# Changing a two-helix minibinder against an AcrR family regulator

The starting design was a 64-residue minibinder with two helices lying against a largely helical site on its target, an AcrR family transcriptional regulator from Actinomycetes.

Target sequence: MSLFWEHGADTTGVADVVKATGLSRSSLYATFGGKGQLYAAALRRYLERQSRPVFDALAADERGMPAIAGFFERLVSARCTGEHARWGCLVTNAHAAAGRELPEVQHVLAAHHRALRSAMRAALEAARRHGHLRSGLDTEASAETLALLAYAVNLRSRSGAEAAELLAGVRAVLDGFTDVTTTEENR

Starting design: MTPEEEIKRLEELTDIGFDKLIILFNALFNDDSEDPEAIEEEIDEILELLEYAERKIEKLRREQ

Co-folded model of the target and the binder:
């Protein structure tokens, strides 16, 4: 199965243009410093271009739990529908790749995780200010849990998980943060 | 097309190229590839694209 099946027409047109240059493989790797450095550079560009704006938007959203729920709904939708669904999160995929042992790659993976967890923490702090969180919730542990949940959505969607199944799991986790009922209700 | 518009399109091409490199390297490193030589050939094509785009952007910026 081609790795570019969701990008076929655009990818093919671009690749045809480049073939006319005739550059050699060894020259190209020398220019970029080798496969590992090129891989890390590509991951860093993805983090800055695709991931960080999404994380920044989550961190800035002051709605509390609705913001967190919306983040996961958009994540599930993006990963389970559309022409690009099978790509998943390219940085999440890199956590499972053998190339993760490279120091440059490890640095990028750590930066991505810190940014994701920081955004989740900011969103949880907004949720606490709104009174959405159950009493005594460990915000640091919960931010890590939400980061891990995002990785799980990314991995399970690549394996063909249905959006409804993923959303049900997400809702169960988020319900655990807000208690079964609001703190104001006697349910 | 203006030089600024052409630079923007070339930058978009660069972004697509780097995203594809991530996918190709993941496949190559994870030992689940059916044809590793085809993957490496696609990597080479992407590297040629990236070098072409960089050179073209640089030329367009000098001519502004």
């Amino acid at each position: 199965m081609s790795l570019f099946w969701e990008h076929g027409a655009d990818t093919t047109g671009v690749a045809d243009v480049v073939k006319a240059t005739g550059l050699s493989r060894s020259s190209l790797y020398a220019t970029f410093g080798g496969k590992g450095q090129l891989y890390a550079a590509a991951l860093r560009r993805y983090l800055e271009r695709q991931s960080r704006p999404v994380f920044d938007a989550l961190a800035a959203d002051e709605r509390g739990m609705p913001a967190i729920a919306g983040f996961f709904e958009r994540l599930v939708s993006a990963r389970c529908t559309g022409e690009h669904a099978r790509w998943g999160c390219l940085v999440t995929n890199a956590h499972a790749a053998a190339g993760r042992e490279l120091p440059e790659v490890q640095h990028v993976l750590a930066a991505h995780h810190r940014a994701l967890r920081s955004a989740m923490r900011a969103a949880l702090e907004a949720a606490r200010r709104h009174g959405h969180l159950r009493s005594g919730l460990d915000t640091e542990a919960s931010a890590e849990t939400l980061a891990l949940l995002a990785y799980a959505v990314n991995l399970r969607s690549r394996s063909g998980a249905e959006a409804a199944e993923l959303l049900a799991g997400v809702r169960a986790v988020l319900d655990g943060f807000t208690d079964v009922t609001t703190t104001e209700e006697n349910r | 097309m203006t030089p600024e518009e052409e630079i923007k399109r070339l930058e978009e091409l660069t972004d697509i190229g780097f995203d594809k490199l991530i996918i190709l390297f993941n496949a190559l490193f994870n030992d689940d590839s059916e044809d590793p030589e085809a993957i490496e050939e696609e990597i080479d094509e992407i590297l040629e694209l990236l070098e072409y785009a960089e050179r073209k952007i640089e030329k367009l910026r000098r001519e502004q």

The binder's first helix laid F18, I22 and F25 along a stretch of the target that includes L38, Y39 and A42, while its D15 and D19 paired with the target's R49. On the second helix, L47 sat among the target's L28, Y29, F32 and L38, and acidic side chains reached the target's R25 and K35.

All structures and outcomes here come from computation, with no affinity ever measured. Each mutant was built from the best design so far and compared with it, and changes were kept only when predicted binding improved.

## N30->Y

The binder's N30, on the first helix, rested against A97 in a target loop. Swapping it for tyrosine was predicted to impair binding severely. The mutant could not be placed reliably on the target, so its contacts are unknown, but a large ring may not fit beside this loop.

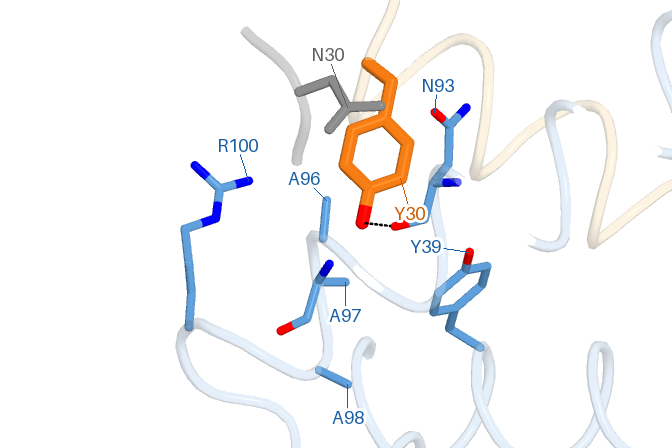
N30->Y near the target's Y39, N93 and A97, with the old side chain gray, the new one orange and target residues blue. Only one of the repeated predictions is pictured each time, with dashes for its possible hydrogen bonds; only those that persist from model to model count as bonds in the text.

## F18->W + N26->H

Both changes were on the first helix, where F18 touched the target's A42 and R45 and N26 hydrogen-bonded to its Y39. Together they were predicted to improve binding, and this mutant became the best design so far.

In a shifted pose, W18 kept the old contacts and also reached the target's F32 and L38, while H26 lay against the target's N93. Tryptophan's broader ring plausibly covers more of the hydrophobic surface, though the gain cannot be assigned to either change alone.

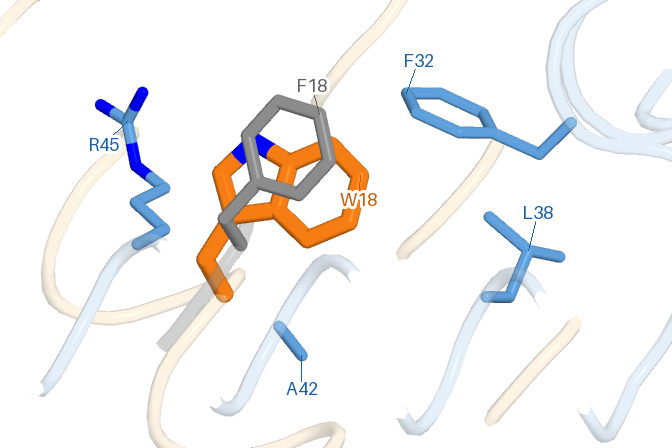
F18->W with the target's F32, L38, A42 and R45.

## I22->G

The binder's I22 nestled among the target's A42, L43, Y46 and L90. With glycine there, the design was predicted to bind worse. The pose moved, and G22 only grazed the target's Y39, A42 and L90. Removing the side chain probably left a hydrophobic hollow unfilled, and glycine also tends to destabilize helices.

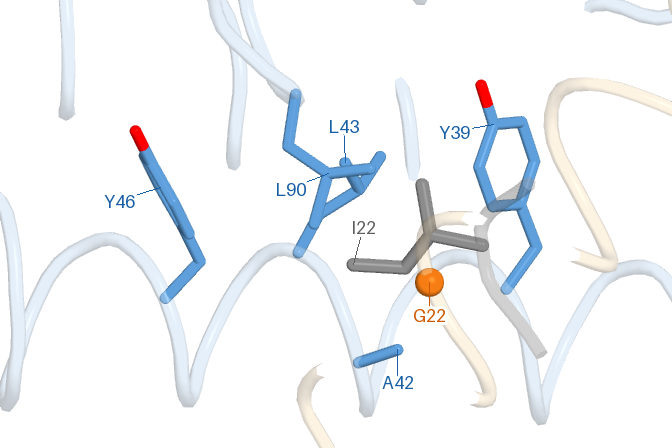
I22->G with the target's Y39, A42, L43, Y46 and L90.

## L49->A

On the second helix, L49 contacted the target's F4 and V14. Trimming it to alanine was predicted to be tolerated, with no gain to carry forward. A49 just brushed the target's V14 and V18, while the binder shifted and its I16 met the target's F4. That replacement contact may have offset the loss.

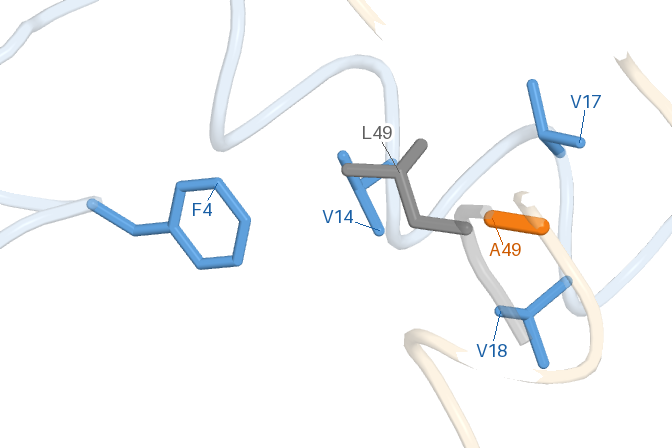
L49->A with the target's F4, V14, V17 and V18.

## E40->I

The binder's E40, on the second helix, formed a salt bridge with the target's K35. Putting isoleucine in its place was predicted to be highly damaging. No dependable arrangement of the complex emerged. A likely explanation is that isoleucine offers nothing to the positive charges of the target's K35 and nearby R25.

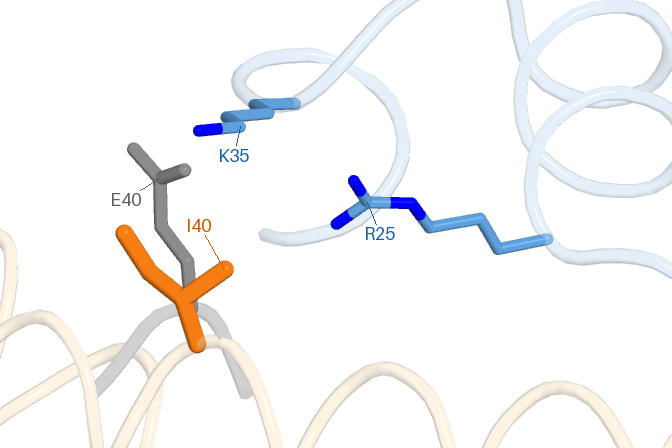
E40->I near the target's R25 and K35.

## D15->Q

D15, on the binder's first helix, made salt bridges to the target's R45 and R49. Predicted binding was reduced when it became glutamine. In the altered pose, Q15 touched and hydrogen-bonded to the target's R49, but the salt bridges were gone. A neutral amide seems a poor substitute for a negative charge between these arginines.

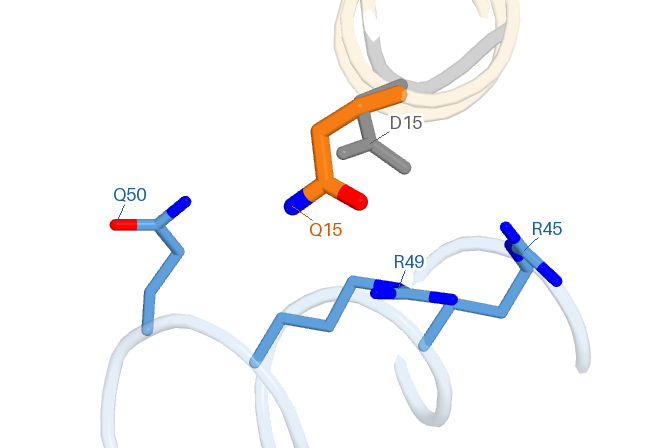
D15->Q with the target's R45, R49 and Q50.

## F25->Y

The binder's F25 lay against the target's K35, L38 and Y39. Tyrosine, which adds only a hydroxyl group, was predicted to diminish binding sharply. The binder moved, and Y25 kept the target's K35 and Y39 but lost L38. The site may lack room for the hydroxyl, or a partner to repay the cost of burying it.

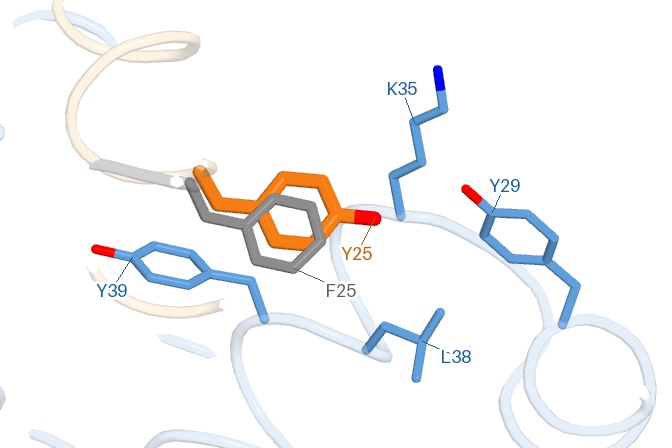
F25->Y with the target's Y29, K35, L38 and Y39.

## D44->Q

On the second helix, D44 leaned against the target's R25 and formed a salt bridge with it. Glutamine here was predicted to boost binding, and the change was carried forward.

The pose adjusted, and Q44 still touched the target's R25 without the salt bridge. The contacts do not explain the gain. Glutamine does favor helices more than aspartate, and its extra length may fit better alongside the arginine.

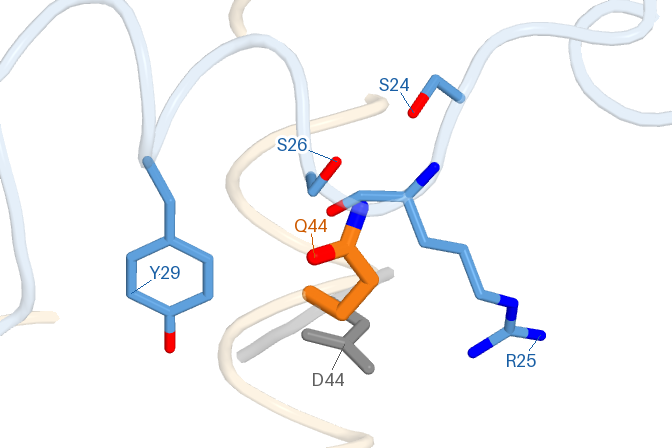
D44->Q with the target's S24, R25, S26 and Y29.

## E51->Y

The binder's E51, further along the second helix, hydrogen-bonded to the target's S27 and touched its L28. With tyrosine substituted, predicted binding was essentially unchanged, so the change was not kept. Y51 spread across the target's T21, L23, T31 and F32 in a shifted pose. The new packing may have roughly balanced the lost hydrogen bond and the cost of fitting a large ring.

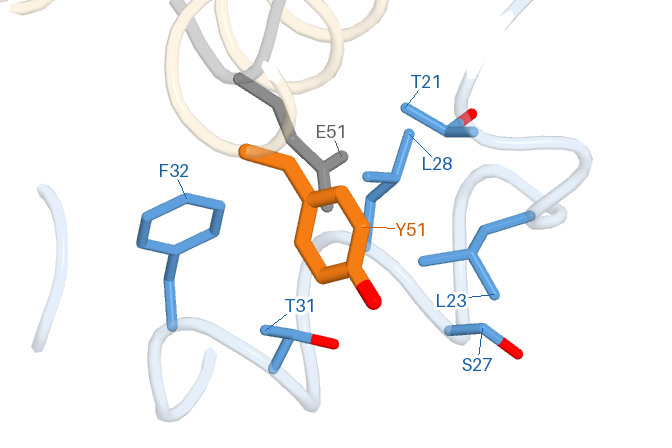
E51->Y with the target's T21, L23, S27, L28, T31 and F32.

## L13->M + H26->N

This mutant put methionine at the binder's L13, which touched the target's W5, and restored the original asparagine at H26, which touched the target's N93. The pair was predicted to impair binding greatly, and the modelled complex was too uncertain to interpret. Histidine might matter alongside the binder's W18, but the methionine could equally be responsible.

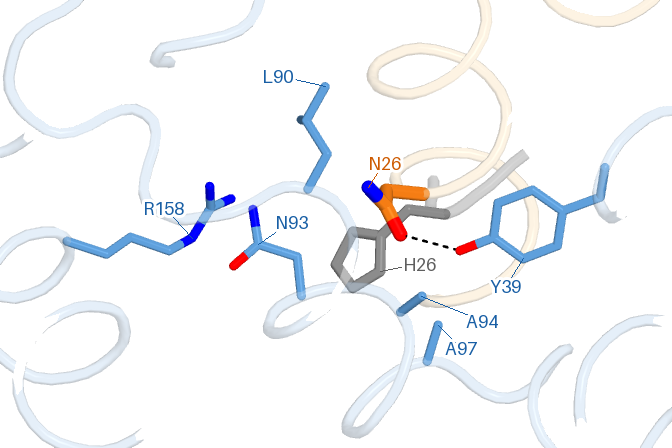
H26->N near the target's Y39, L90, N93 and A97.

## W18->K

The binder's W18 covered the target's F32, L38, A42 and R45. A lysine mutant was predicted to bind far worse and had no well-defined position on the target. Lysine would remove the aromatic surface that phenylalanine and tryptophan both supplied, and it would bring a positive charge close to the target's R45.

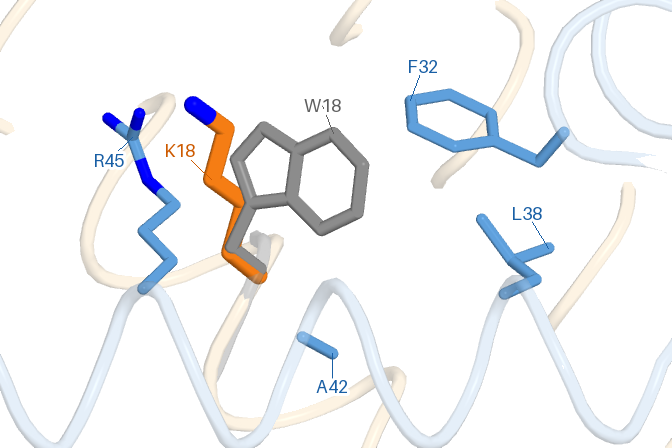
W18->K, laid onto the earlier design's pose, with the target's F32, L38, A42 and R45.

## E40->P

Next the binder's E40, still paired with the target's K35, became proline. Predicted binding was greatly reduced. P40 made no consistent contact with the target, and as the binder moved, its L47 lost the target's Y29 and its E51 lost the hydrogen bond to S27. Like isoleucine, proline cannot form the salt bridge, and it may also distort the helix.

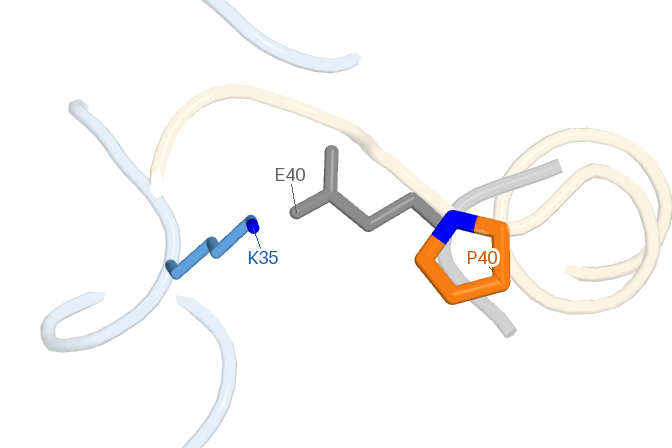
E40->P with the target's K35.

## E51->I

Isoleucine was tried at the binder's E51, whose partners remained the target's S27 and L28. The change was predicted to be advantageous and joined the best design so far.

I51 settled against the target's F32. With the accompanying shift, the binder's W18 reached the target's A41, its E37 formed a salt bridge with R25, and its E40 touched that same arginine. Tyrosine had also reached F32 and brought some of these gains without a net benefit, so the more compact hydrophobic side chain may simply fit better.

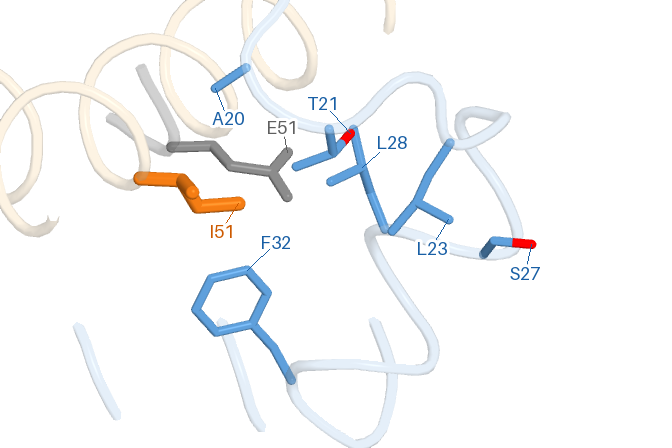
E51->I with the target's T21, L23, S27, L28 and F32.

## L21->I + E40->F

The binder's L21, on the first helix, only skimmed the target's L38 and A42. Its E40 by now touched the target's R25, hydrogen-bonded to Y29 and paired with K35. Changing them to isoleucine and phenylalanine, respectively, was predicted to be very damaging.

No trustworthy model of the complex resulted. The earlier losses at position 40 cast suspicion on the phenylalanine, although this mutant alone could not separate the two changes.

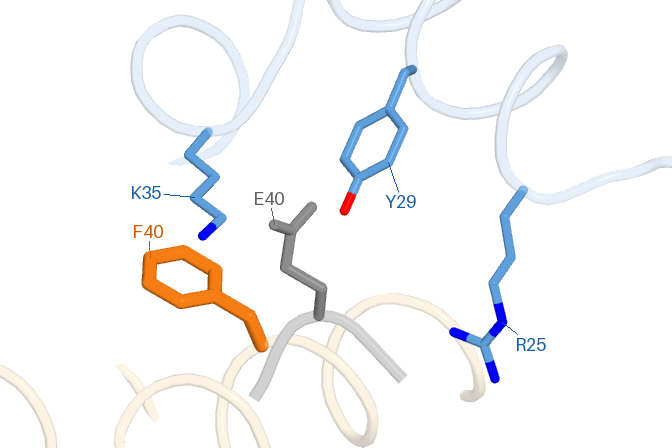
E40->F near the target's R25, Y29 and K35.

## L21->R

Here arginine replaced the binder's L21, with its glancing contacts to the target's L38 and A42. This was predicted to diminish binding drastically, leaving the binder's placement unresolved. Even a lightly touching residue can occupy a confined space, and a long, charged side chain probably does not suit this hydrophobic one.

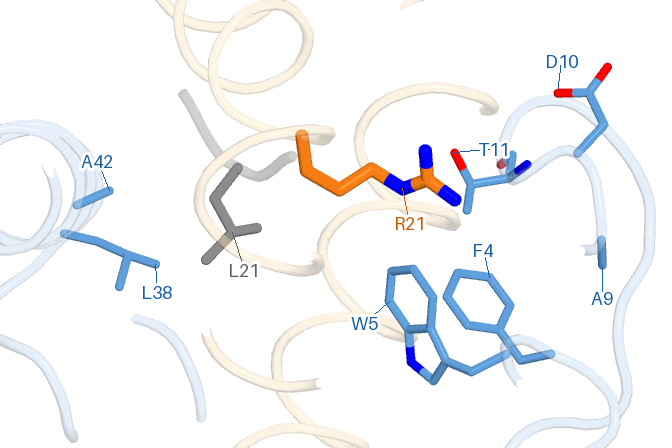
L21->R, laid onto the earlier design's pose, with the target's F4, W5, L38 and A42.

## L21->I

The binder's L21, at the fringe of the target's L38 and A42, was then changed to isoleucine on its own. Predicted binding stayed about the same, and leucine was retained. I21 rested on the target's A42, and the binder gained some contacts elsewhere while losing others.

A similarly sized hydrophobic residue appears to serve equally well. The result also points to E40->F as the main problem in the earlier pair.

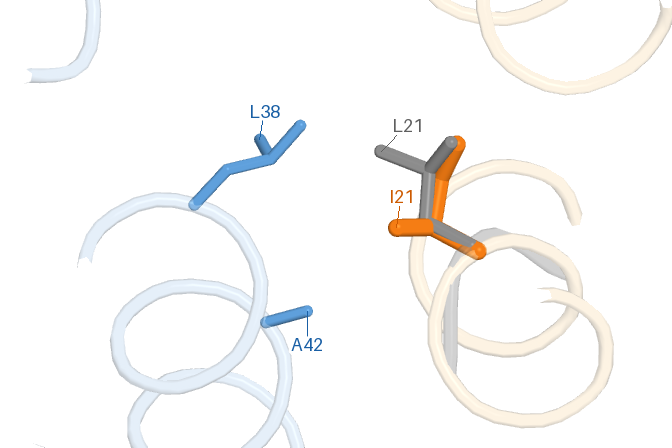
L21->I with the target's L38 and A42.

## E42->P + I51->K

On the second helix, E42 had no persistent contact with the target, while I51 touched the target's F32. With proline and lysine in those respective positions, the design was predicted to bind much worse.

P42 stayed clear of the target, and K51 made only faint contact with the target's L28 and T31. The pose shifted, separating the binder's E37 and E40 from the target's R25 and breaking E40's hydrogen bond to Y29. Proline may have bent the helix, lysine may have spoiled the hydrophobic contact, or both.

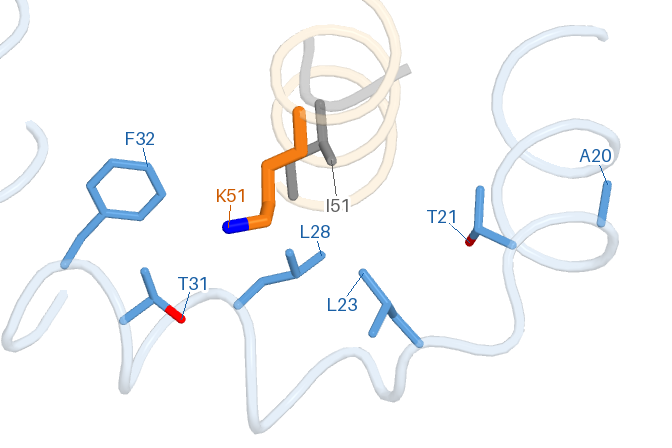
I51->K with the target's T21, L23, L28, T31 and F32.

## E40->D

Aspartate preserves the charge of the binder's E40 while shortening the side chain that engaged the target's R25, Y29 and K35. It was predicted to impair binding, though less severely than isoleucine or proline had.

D40 kept the salt bridge to the target's K35 and the hydrogen bond to Y29, but no longer touched R25. The binder's E37 and Q44 also lost their polar links to that arginine, although its E48 gained one. This position seems to need glutamate's reach as well as its charge.

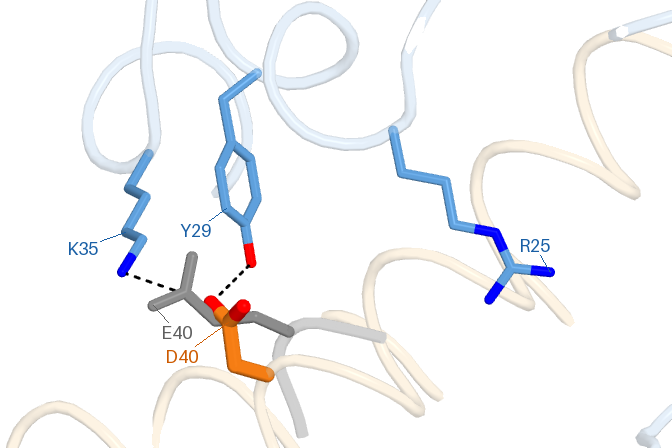
E40->D with the target's R25, Y29 and K35.

## The final design

The best design overall carried F18->W + N26->H + D44->Q + E51->I. It was predicted to bind far better than the starting design, and its interface was modelled with confidence.

Final design: MTPEEEIKRLEELTDIGWDKLIILFHALFNDDSEDPEAIEEEIQEILELLIYAERKIEKLRREQ

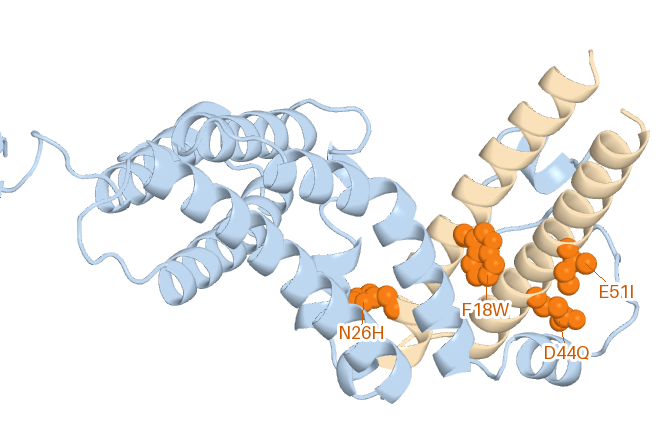
The whole final complex, with the target pale blue, the binder pale orange and the side chains that differ from the start shown as orange spheres.

## What this target wants from a binder

On the binder's first helix, the predictions favor a hydrophobic face: a large aromatic at 18 over the target's F32, L38 and A42, isoleucine at 22 against its L43, Y46 and L90, and phenylalanine at 25 beside its L38 and Y39. An acidic residue at 15 suits the target's R45 and R49. Histidine at 26 was favored together with tryptophan at 18, but its separate contribution is unknown.

On the second helix, the predictions favor glutamate at 40, which spans the target's R25, Y29 and K35 and outperformed every replacement tried. They also favor glutamine at 44 beside the target's R25 and a compact hydrophobic residue at 51 against its F32. The binder's L47 stayed central to the modelled interface, though it was never varied.

There was some latitude, with alanine tolerated at binder position 49 and isoleucine at 21. The predictions argue against positive charges at 18 and 21, glycine at 22, tyrosine at 25 or 30, and removing the negative charge at 15 or 40. Proline within the second helix also looks risky, as both mutants containing it were predicted to bind far worse.